The target was the IDEAL domain-containing protein from Cohnella.

Target sequence: MNRYEKRIDGLRAVEVLCYSVCLHLLIEEQRANLAAKAALIDLYADERFWELEGRDRECRVRQLAVSRSIQAMQNR

Starting nanobody, numbered sequentially along the chain: DVQLVESGGGLVQAGGSLRLSCAASGFTGPPRLMYWGRQAPGKGREWVSGIVPRLGYIYYADSVKGRFTISRDNAKNTLYLQMNNLKPEDTALYYCARRDASRSGLLYWGQGTQVTVSS

This is the structural model for those sequences.
């Protein structure tokens, strides 16, 4: 499996966690989907994320999902 | 109506400690998100620490992990931030924010409490 395929699998593995956090915070599915997409883009670009595993990786996912959800809330 | 009131800020020397409080009143639903943010002069707002009660998540910004502890007292409807080993770069207006499970889902902010850490 090449590096691109491994990274796509890595993002798929955290997609549900990311969306679930955003949905919990934003309530509305369309807003949650937009925030989760933004968080996944942030995660893909974050070389730190790719060095993390297990619980540390999940903590990073939650941090970025919460961050994007808060940005969506800031102006109501 | 709803209100968030921060207290416990002040002037402290580097290495010192402060405990911030955020008293909530008027909210009719359980909190979905509670967090502390901060804003230094001329800078954007920064996440510090938050609680997502239903999911059991507590997290901290990397810059404060190990030094700050978030907690809550449900009976007093109060959110706390214990700040230890304070550094000059922690100087900011600290504010709490809350989003309820109510149908409005609005994010509410307090006015903040100033923390100033001298070298």
């Amino acid at each position: 499996m090449n590096r691109y395929e491994k990274r796509i699998d890595g993002l798929r593995a955290v997609e549900v966690l990311c969306y679930s956090v955003c949905l919990h915070l934003l309530i509305e599915e369309q807003r949650a989907n937009l925030a989760a997409k933004a968080a996944l883009i942030d995660l893909y670009a974050d070389e730190r994320f790719w060095e993390l595993e297990g619980r540390d990786r999940e903590c990073r996912v939650r941090q970025l999902a919460v961050s994007r959800s808060i940005q969506a809330m800031q102006n109501r | 109506d709803v209100q968030l009131v921060e207290s416990g800020g002040g002037l402290v020397q580097a290495g010192g400690s402060l405990r911030l409080s955020c008293a909530a009143s008027g909210f009719t639903g359980p909190p979905r998100l509670m967090y502390w943010g901060r804003q230094a002069p001329g800078k954007g707002r920064e996440w510090v620490s938050g609680i997502v009660p239903r999911l059991g998540y507590i997290y901290y910004a990397d810059s404060v992990k190990g030094r700050f502890t978030i907690s809550r007292d449900n009976a007093k409807n109060t959110l706390y931030l214990q700040m230890n080993n304070l550094k000059p770069e922690d100087t900011a207006l600290y504010y709490c924010a809350r989003r309820d499970a109510s149908r409005s889902g609005l994010l509410y902010w307090g006015q903040g409490t100033q923390v100033t850490v001298s070298s």

Every structure and outcome described here was computed, and none was measured in a laboratory.

## Step 1

The binder received L33V in CDR1, with R99W and G105V in CDR3. The starting design could not be placed reliably on the target, so its contacts were unknown. When it came to these substitutions, predicted binding got worse. The variant's placement was also uncertain, leaving no contacts to explain the result, and the starting design remained the running best.

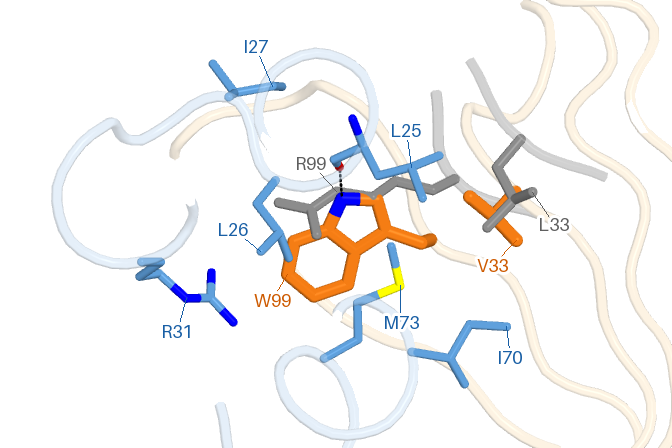
Binder substitutions R99W and L33V with target L25, I27, R31, I70 and M73, showing old side chains in gray, new ones in orange and target residues in blue. Dashes in these pictures mark polar contacts in a single prediction; the discussion ignores those that don't recur across predictions.

## Step 2

R99I and L107I placed isoleucine at two CDR3 positions with no known partners. Put simply, the binder was predicted to stick about as before. Removing a charge and reshaping a leucine produced no dependable binding mode, and neither change was kept.

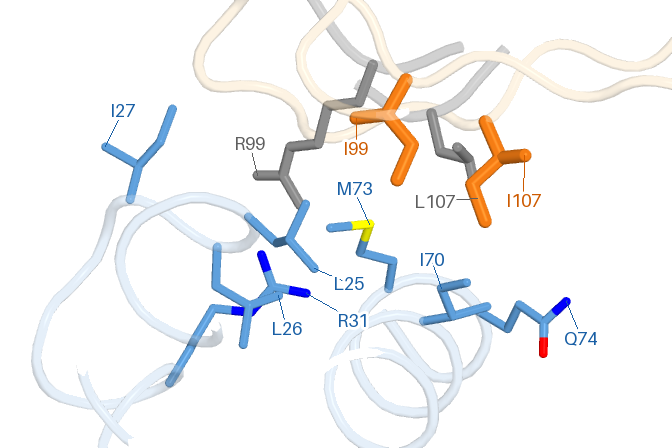
Binder substitutions R99I and L107I with target L25, R31, M73 and Q74.

## Step 3

R32D in CDR1 and L106E in CDR3 introduced acids at two more sites with undefined contacts. The pair was expected to lower affinity for the target and was dropped. Carboxylates are costly to bury, but with no trustworthy complex the cause remained unknown.

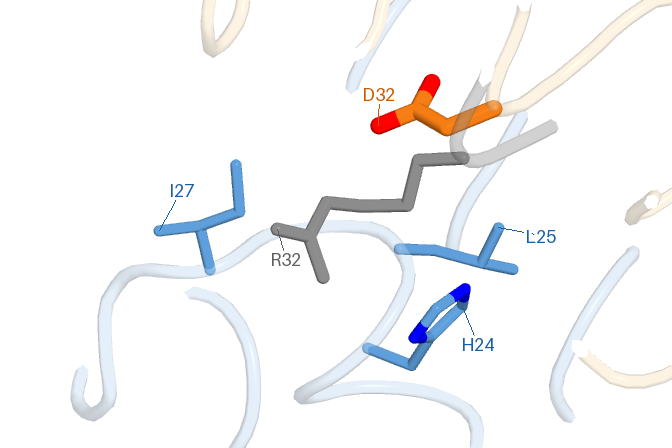
Binder substitution R32D with target H24, L25 and I27.

## Step 4

R32L and R99Y exchanged two binder arginines, still without assigned contacts, for uncharged residues. As a result, predicted affinity declined. The variant's position on the target was too uncertain to suggest why, and the starting design was retained.

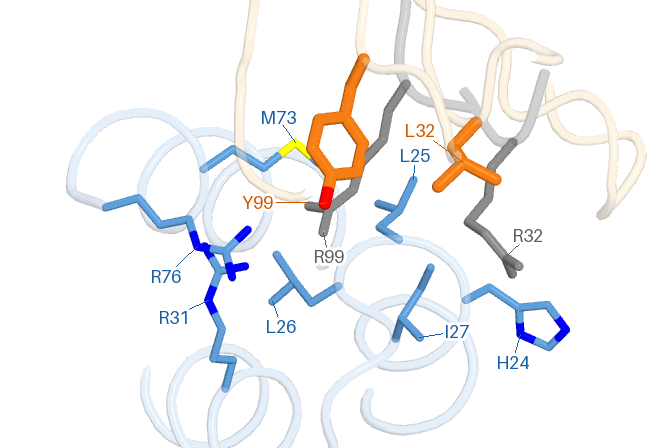
Binder substitutions R99Y and R32L with target H24, L25, I27, R31 and M73.

## Step 5

Y57F removed a hydroxyl from CDR2, and R99N put a short, neutral amide in CDR3. Neither original residue had known partners. With this pair, predicted binding got better, and the variant became the running best.

The binder now had a credible position on the target. Its F57 rested against target R62 and V66, while its N99 only grazed target L25 and M73. Phenylalanine plausibly suited the valine and the arginine's hydrocarbon stem, and asparagine may have spared a nonpolar patch a bulky charge. The two contributions could not be separated.

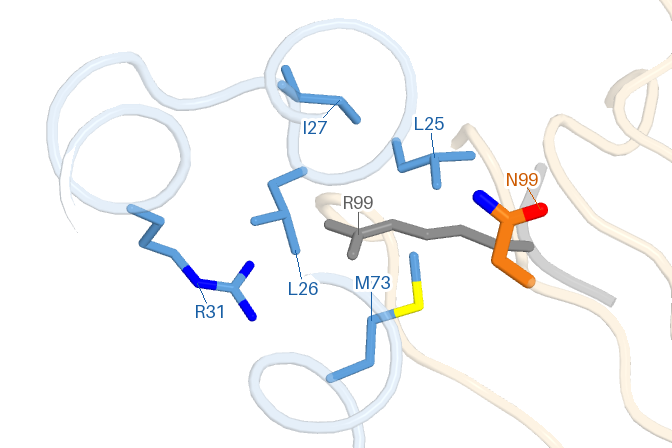
Binder substitution R99N with target L25, I27, R31 and M73.

## Step 6

R32L and M34L altered CDR1. Binder R32 had hydrogen-bonded to target H24, including its backbone, and lain against H24 and I27; binder M34 had no consistent contact. In short, the variant was predicted to stick about as tightly as the running best, and it was not adopted. The new L32 merely brushed target H24, L25 and I27, and L34 found no partner. The arginine's hydrogen bonds therefore seemed dispensable, at least alongside M34L.

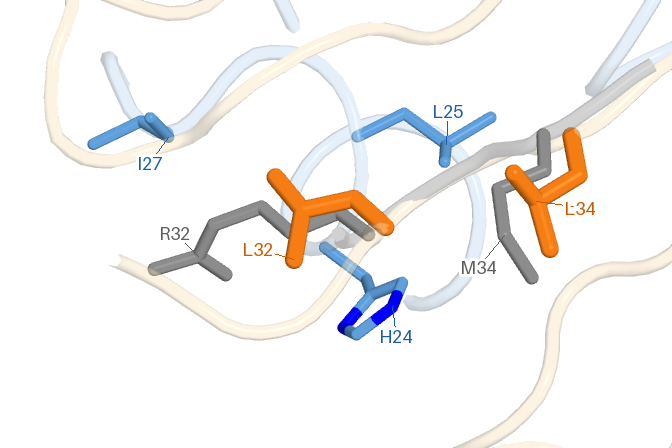
Binder substitutions R32L and M34L with target H24, L25 and I27.

## Step 7

V52K in CDR2 was paired with S104W in CDR3. The valine had lightly touched target H24, L25 and V66, and the serine's backbone had hydrogen-bonded to target R31. These substitutions were expected to lower affinity sharply and were discarded. No reliable complex remained. A charge beside nonpolar residues or the bulk of tryptophan could have been responsible.

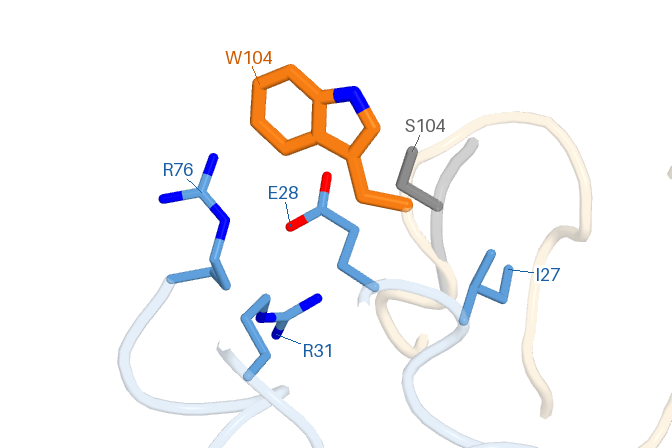
Binder substitution S104W, with the variant laid onto the earlier design's pose, and target I27, E28, R31 and R76.

## Step 8

R54S in CDR2 accompanied S102G and S104Q in CDR3. Binder R54 had leaned on target H24, S102 had no regular partner, and S104 had its backbone bond to target R31. Predicted affinity was essentially neither gained nor lost, so the running best stood. The new S54 hydrogen-bonded to target H24, G102 remained unengaged, and Q104 skimmed target I27 and R31. The added bond may have offset the lost contacts.

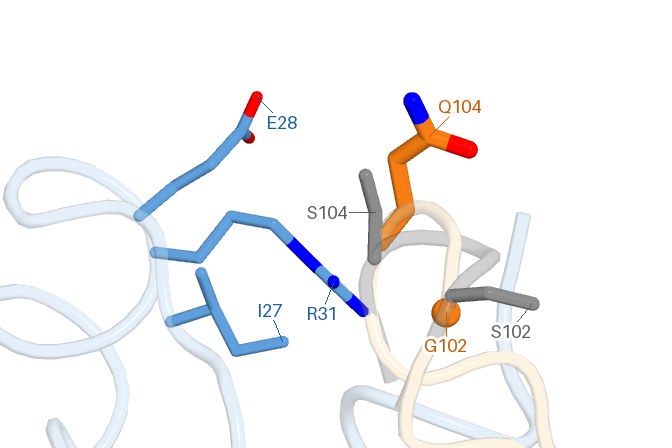
Binder substitutions S104Q and S102G with target I27, E28 and R31.

## Step 9

L33N and L55Q replaced two binder leucines with amides. The first had packed against target I70, and the second, in CDR2, against target V21 and H24. Here, modelled binding got far worse, and both were rejected. The binder lost its defined position, probably because polar groups covered these largely hydrophobic helical surfaces poorly, although either change might have dominated.

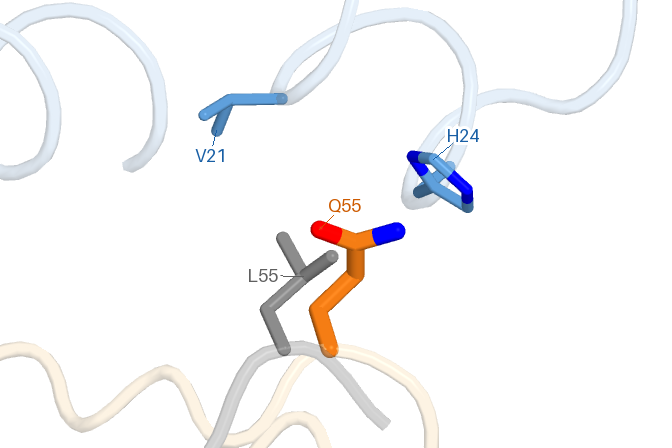
Binder substitution L55Q with target V21 and H24.

## Step 10

R32M, R54Q and L107V changed all three binder loops. Both arginines had contacted target H24, the first also reaching I27, while the leucine had rested on target M73 and Q74. Put simply, the variant was predicted to stick less tightly, and it was set aside. Its contacts could not be assigned. Earlier replacements at binder positions 32 and 54 had been tolerated, so valine's shorter reach at 107 was a plausible but unproven cause.

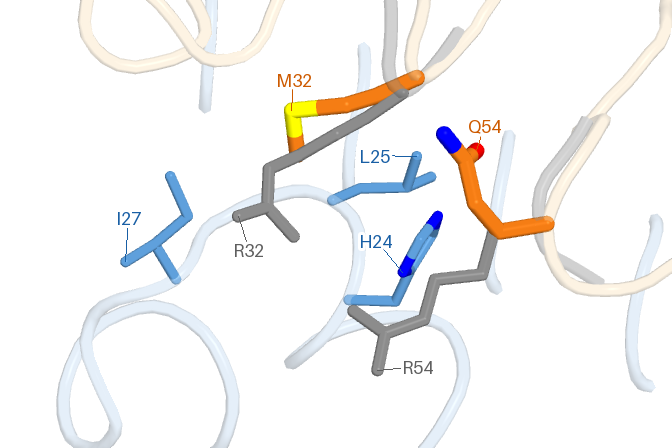
Binder substitutions R32M and R54Q with target H24, L25 and I27.

## Step 11

R32L was combined with N99Y and G105L. The arginine had engaged target H24 and I27; the asparagine and glycine had both grazed target L25 and M73, and the glycine also I27. The combination was expected to lower affinity greatly and was not kept. No dependable placement emerged. Since R32L had been tolerated in step 6, crowding by the larger CDR3 side chains seemed the likelier explanation.

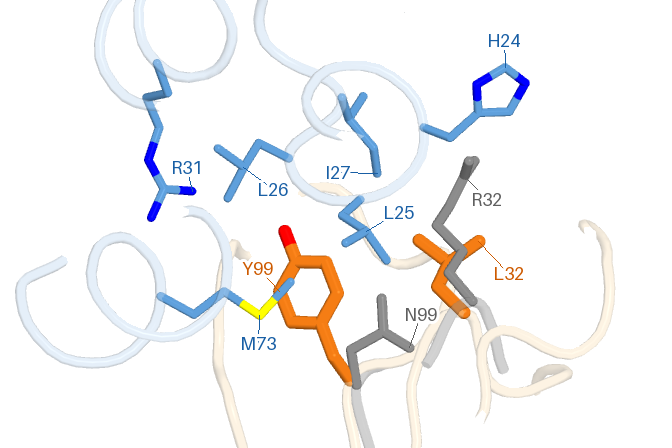
Binder substitutions R32L and N99Y with target H24, L25, I27 and M73.

## Step 12

Y59S removed a ring from CDR2, and N99W added one to CDR3. The tyrosine had packed against and hydrogen-bonded to target Q63, while the asparagine had just reached target L25 and M73. As a result of these substitutions, much predicted affinity was lost, and the running best was unchanged. The binding mode became uncertain. Lost packing at binder position 59 may have mattered, as may bulk at 99, where every variant carrying an aromatic residue had fared worse.

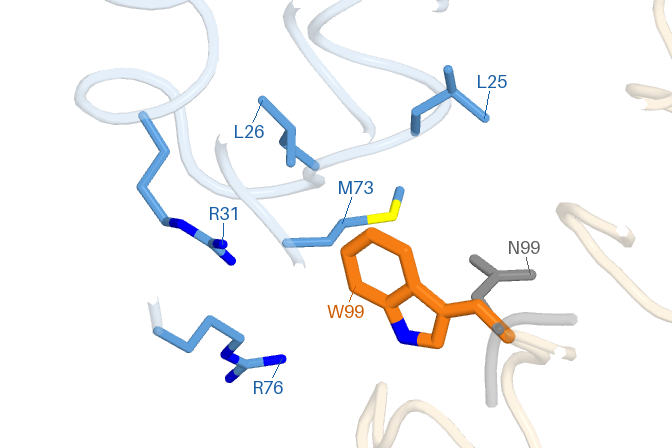
Binder substitution N99W with target L25, L26, R31 and M73.

## Step 13

R32Q and L107I replaced the arginine contacting target H24 and I27 and the leucine contacting target M73 and Q74. When it came to this pair, predicted binding got worse, so it was dropped. The variant could not be positioned reliably. As in step 10, a beta-branched residue at binder position 107 may have fitted poorly, though its effect was not isolated.

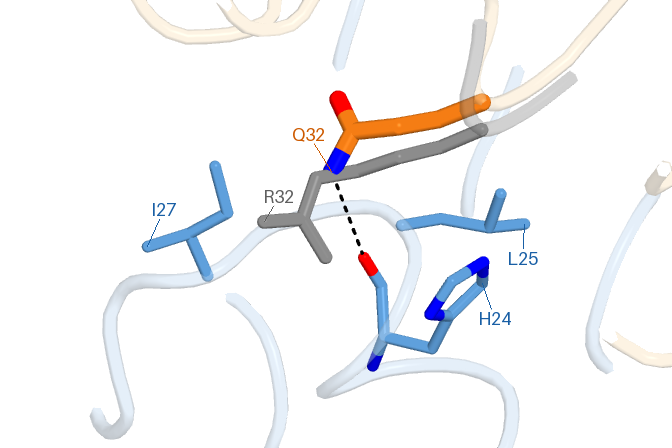
Binder substitution R32Q with target H24, L25 and I27.

## Step 14

The binder received Y59F, S104Q and L106R. The tyrosine had hydrogen-bonded to and rested on target Q63, the serine's backbone had bonded to target R31, and the leucine had no lasting contact. In short, the variant was predicted to stick far more tightly, and it became the running best.

The new F59 lay against target V66, the Q104 backbone bonded to target R76, and R106 had no steady partner. In the binder framework, W47 lost contact with target V66 but gained a hydrogen bond to target S67, and the Y60 backbone bonded to target Q63. Binder F57 also reached target V21. Removing the hydroxyl may have let the binder settle differently along the helix, but no single substitution could be credited.

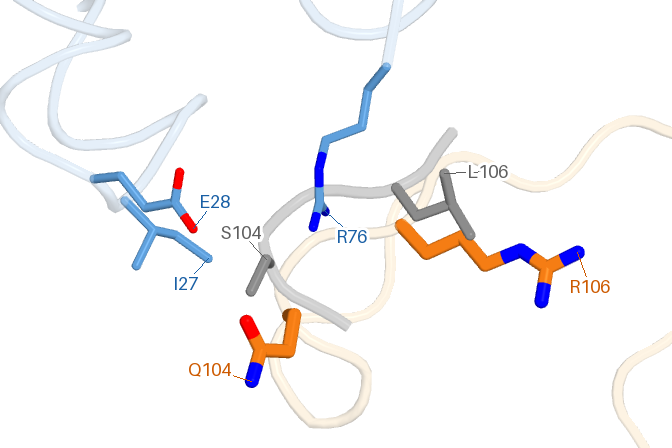
Binder substitutions S104Q and L106R with target I27, E28 and R76.

## Step 15

Y35T in CDR1 came with L107I. The tyrosine had packed against target I70, and the leucine against target M73. The pair was expected to lower affinity substantially and was rejected. Binder I107 still met target M73, but T35 made no stable contact, and binder W47 lost its interactions with target Q63 and S67. This suggested that the tyrosine ring both covered the target and supported the framework tryptophan.

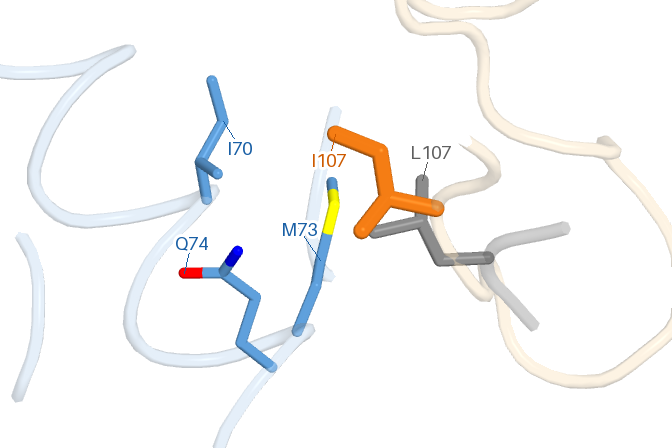
Binder substitution L107I with target I70, M73 and Q74.

## Step 16

R32L and Y35K replaced the arginine beside target H24 and I27 and the tyrosine on target I70. As a result, predicted affinity fell steeply, and neither was carried forward. The complex was too uncertain to assign contacts. Given the tolerance of R32L in step 6, exchanging an aromatic ring for a charge beside isoleucine was the more probable cause.

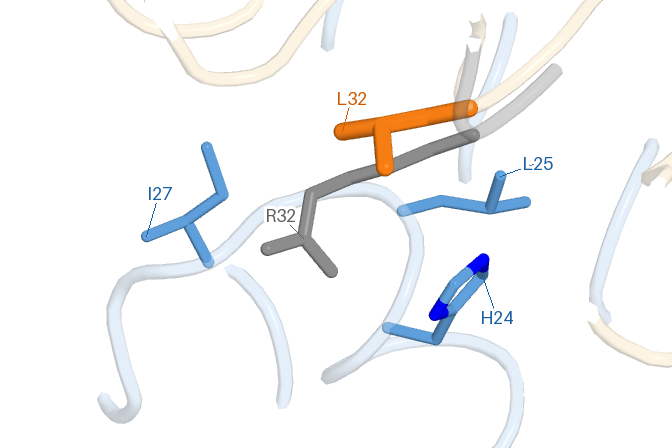
Binder substitution R32L with target H24, L25 and I27.

## Step 17

L33I and M34I changed neighboring CDR1 residues. The leucine had touched target I70 and M73, whereas the methionine had no persistent contact. With these substitutions, computed binding got better, giving a new running best.

Binder I33 kept both partners and added target L25, while I34 remained unengaged. Binder D62 gained a hydrogen bond to target Q63, the binder's Q104 backbone bonded to target R31, and binder K65 no longer sat near the like charge of target R48. Isoleucine may have fitted the hydrophobic patch better at 33, although an indirect effect from 34 was also possible.

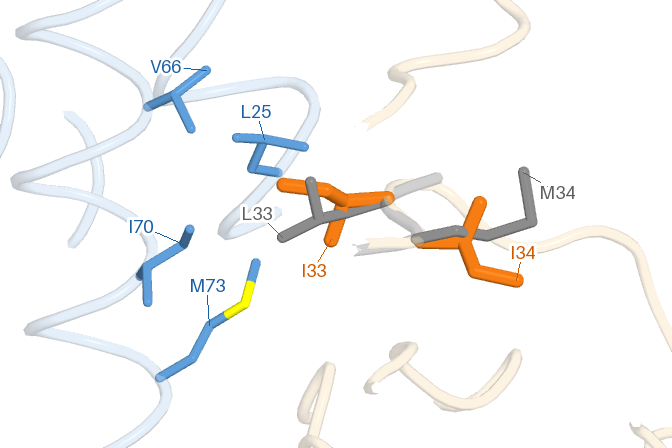
Binder substitutions L33I and M34I with target L25, V66, I70 and M73.

## Step 18

V52E and L55Y altered CDR2, where the valine had rested on target L25 and the leucine on target V21 and H24. Put simply, the binder was predicted to stick less tightly, and the pair was discarded.

The new E52 hydrogen-bonded to and lay against target H24, while Y55 only brushed target R62. Binder F57 traded target V21 for C59 and Q63. Binder F59 gained target I70 as binder I33 lost it, and the bond from binder D62 to target Q63 disappeared. The new interactions apparently failed to repay the disrupted nonpolar packing.

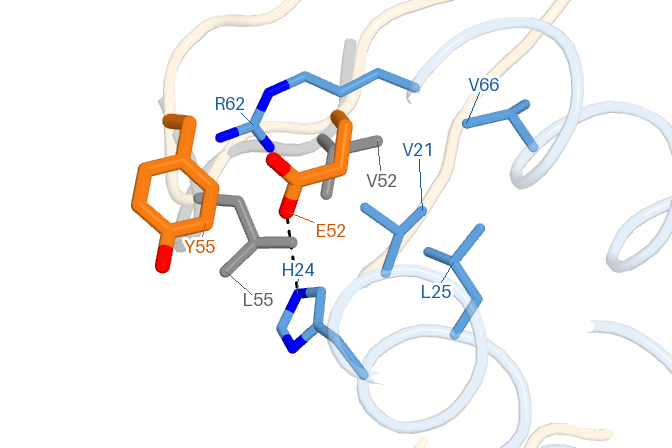
Binder substitutions V52E and L55Y with target V21, H24, L25, R62 and V66.

## Step 19

F59Y restored a hydroxyl to the ring lying on target V66, and Q104G removed the side chain from the residue whose backbone bonded to target R31. These substitutions were expected to lower affinity markedly and were not kept.

Binder Y59 had no steady contact, and G104 only grazed target I27. Binder W47 and F57 picked up target V66 and Q63, respectively, but lost the S67 hydrogen bond and V21 packing. Binder D62 also lost its bond to target Q63. This partial reversal of step 14 suggested a preference for phenylalanine at 59, although glycine might also have loosened CDR3.

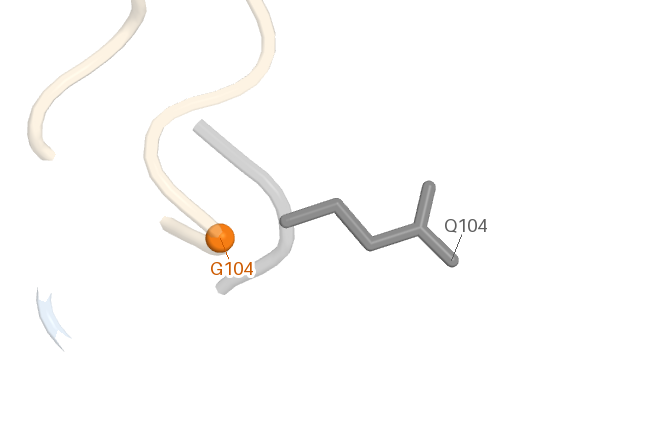
Binder substitution Q104G, with no target residue near enough to be drawn.

## The resulting design

The overall best came from step 17 and carried L33I, M34I, Y57F, Y59F, R99N, S104Q and L106R. Its interface was confidently modelled, and its predicted binding was far better than the starting design's.

Final sequence: DVQLVESGGGLVQAGGSLRLSCAASGFTGPPRIIYWGRQAPGKGREWVSGIVPRLGFIFYADSVKGRFTISRDNAKNTLYLQMNNLKPEDTALYYCARNDASRQGRLYWGQGTQVTVSS

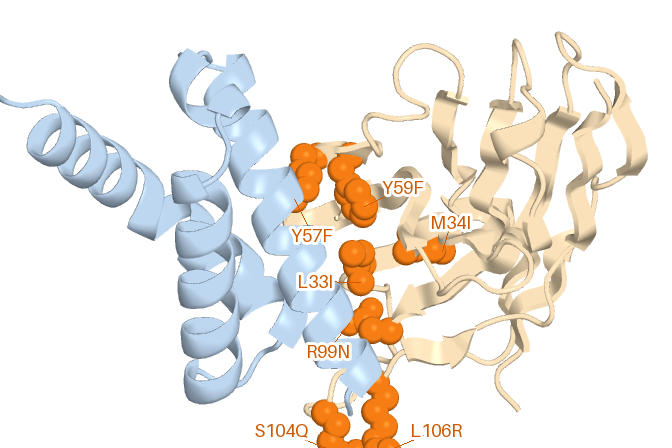
The whole final complex, with the target pale blue, the binder pale orange and side chains that differ from the start as orange spheres.

The predictions favored nonpolar coverage of the target's helices. Aliphatic binder residues supplied part of it: I33 on target L25, I70 and M73; V52 on target L25; L55 on target V21 and H24; and L107 on target M73. Aromatic binder residues supplied the rest: Y35 and W47 on target I70, and F57 and F59 around target V66.

Polar contacts completed the modelled interface. Binder W47 bonded to target S67, binder D62 formed a salt bridge with target R60 and a hydrogen bond with Q63, and the backbones of binder Y60 and Q104 bonded to target Q63 and R31. Binder R32 and R54 both met target H24, yet each was replaceable in one combination.

Because substitutions always came in groups, the lessons for single positions remained inferences. On the binder, the predictions favored keeping a small residue at 99 and leucine at 107, while avoiding polar replacements at 33 and 55, charge at 52, loss of the ring at 35 or 59, tryptophan or glycine at 104, and added bulk at 105.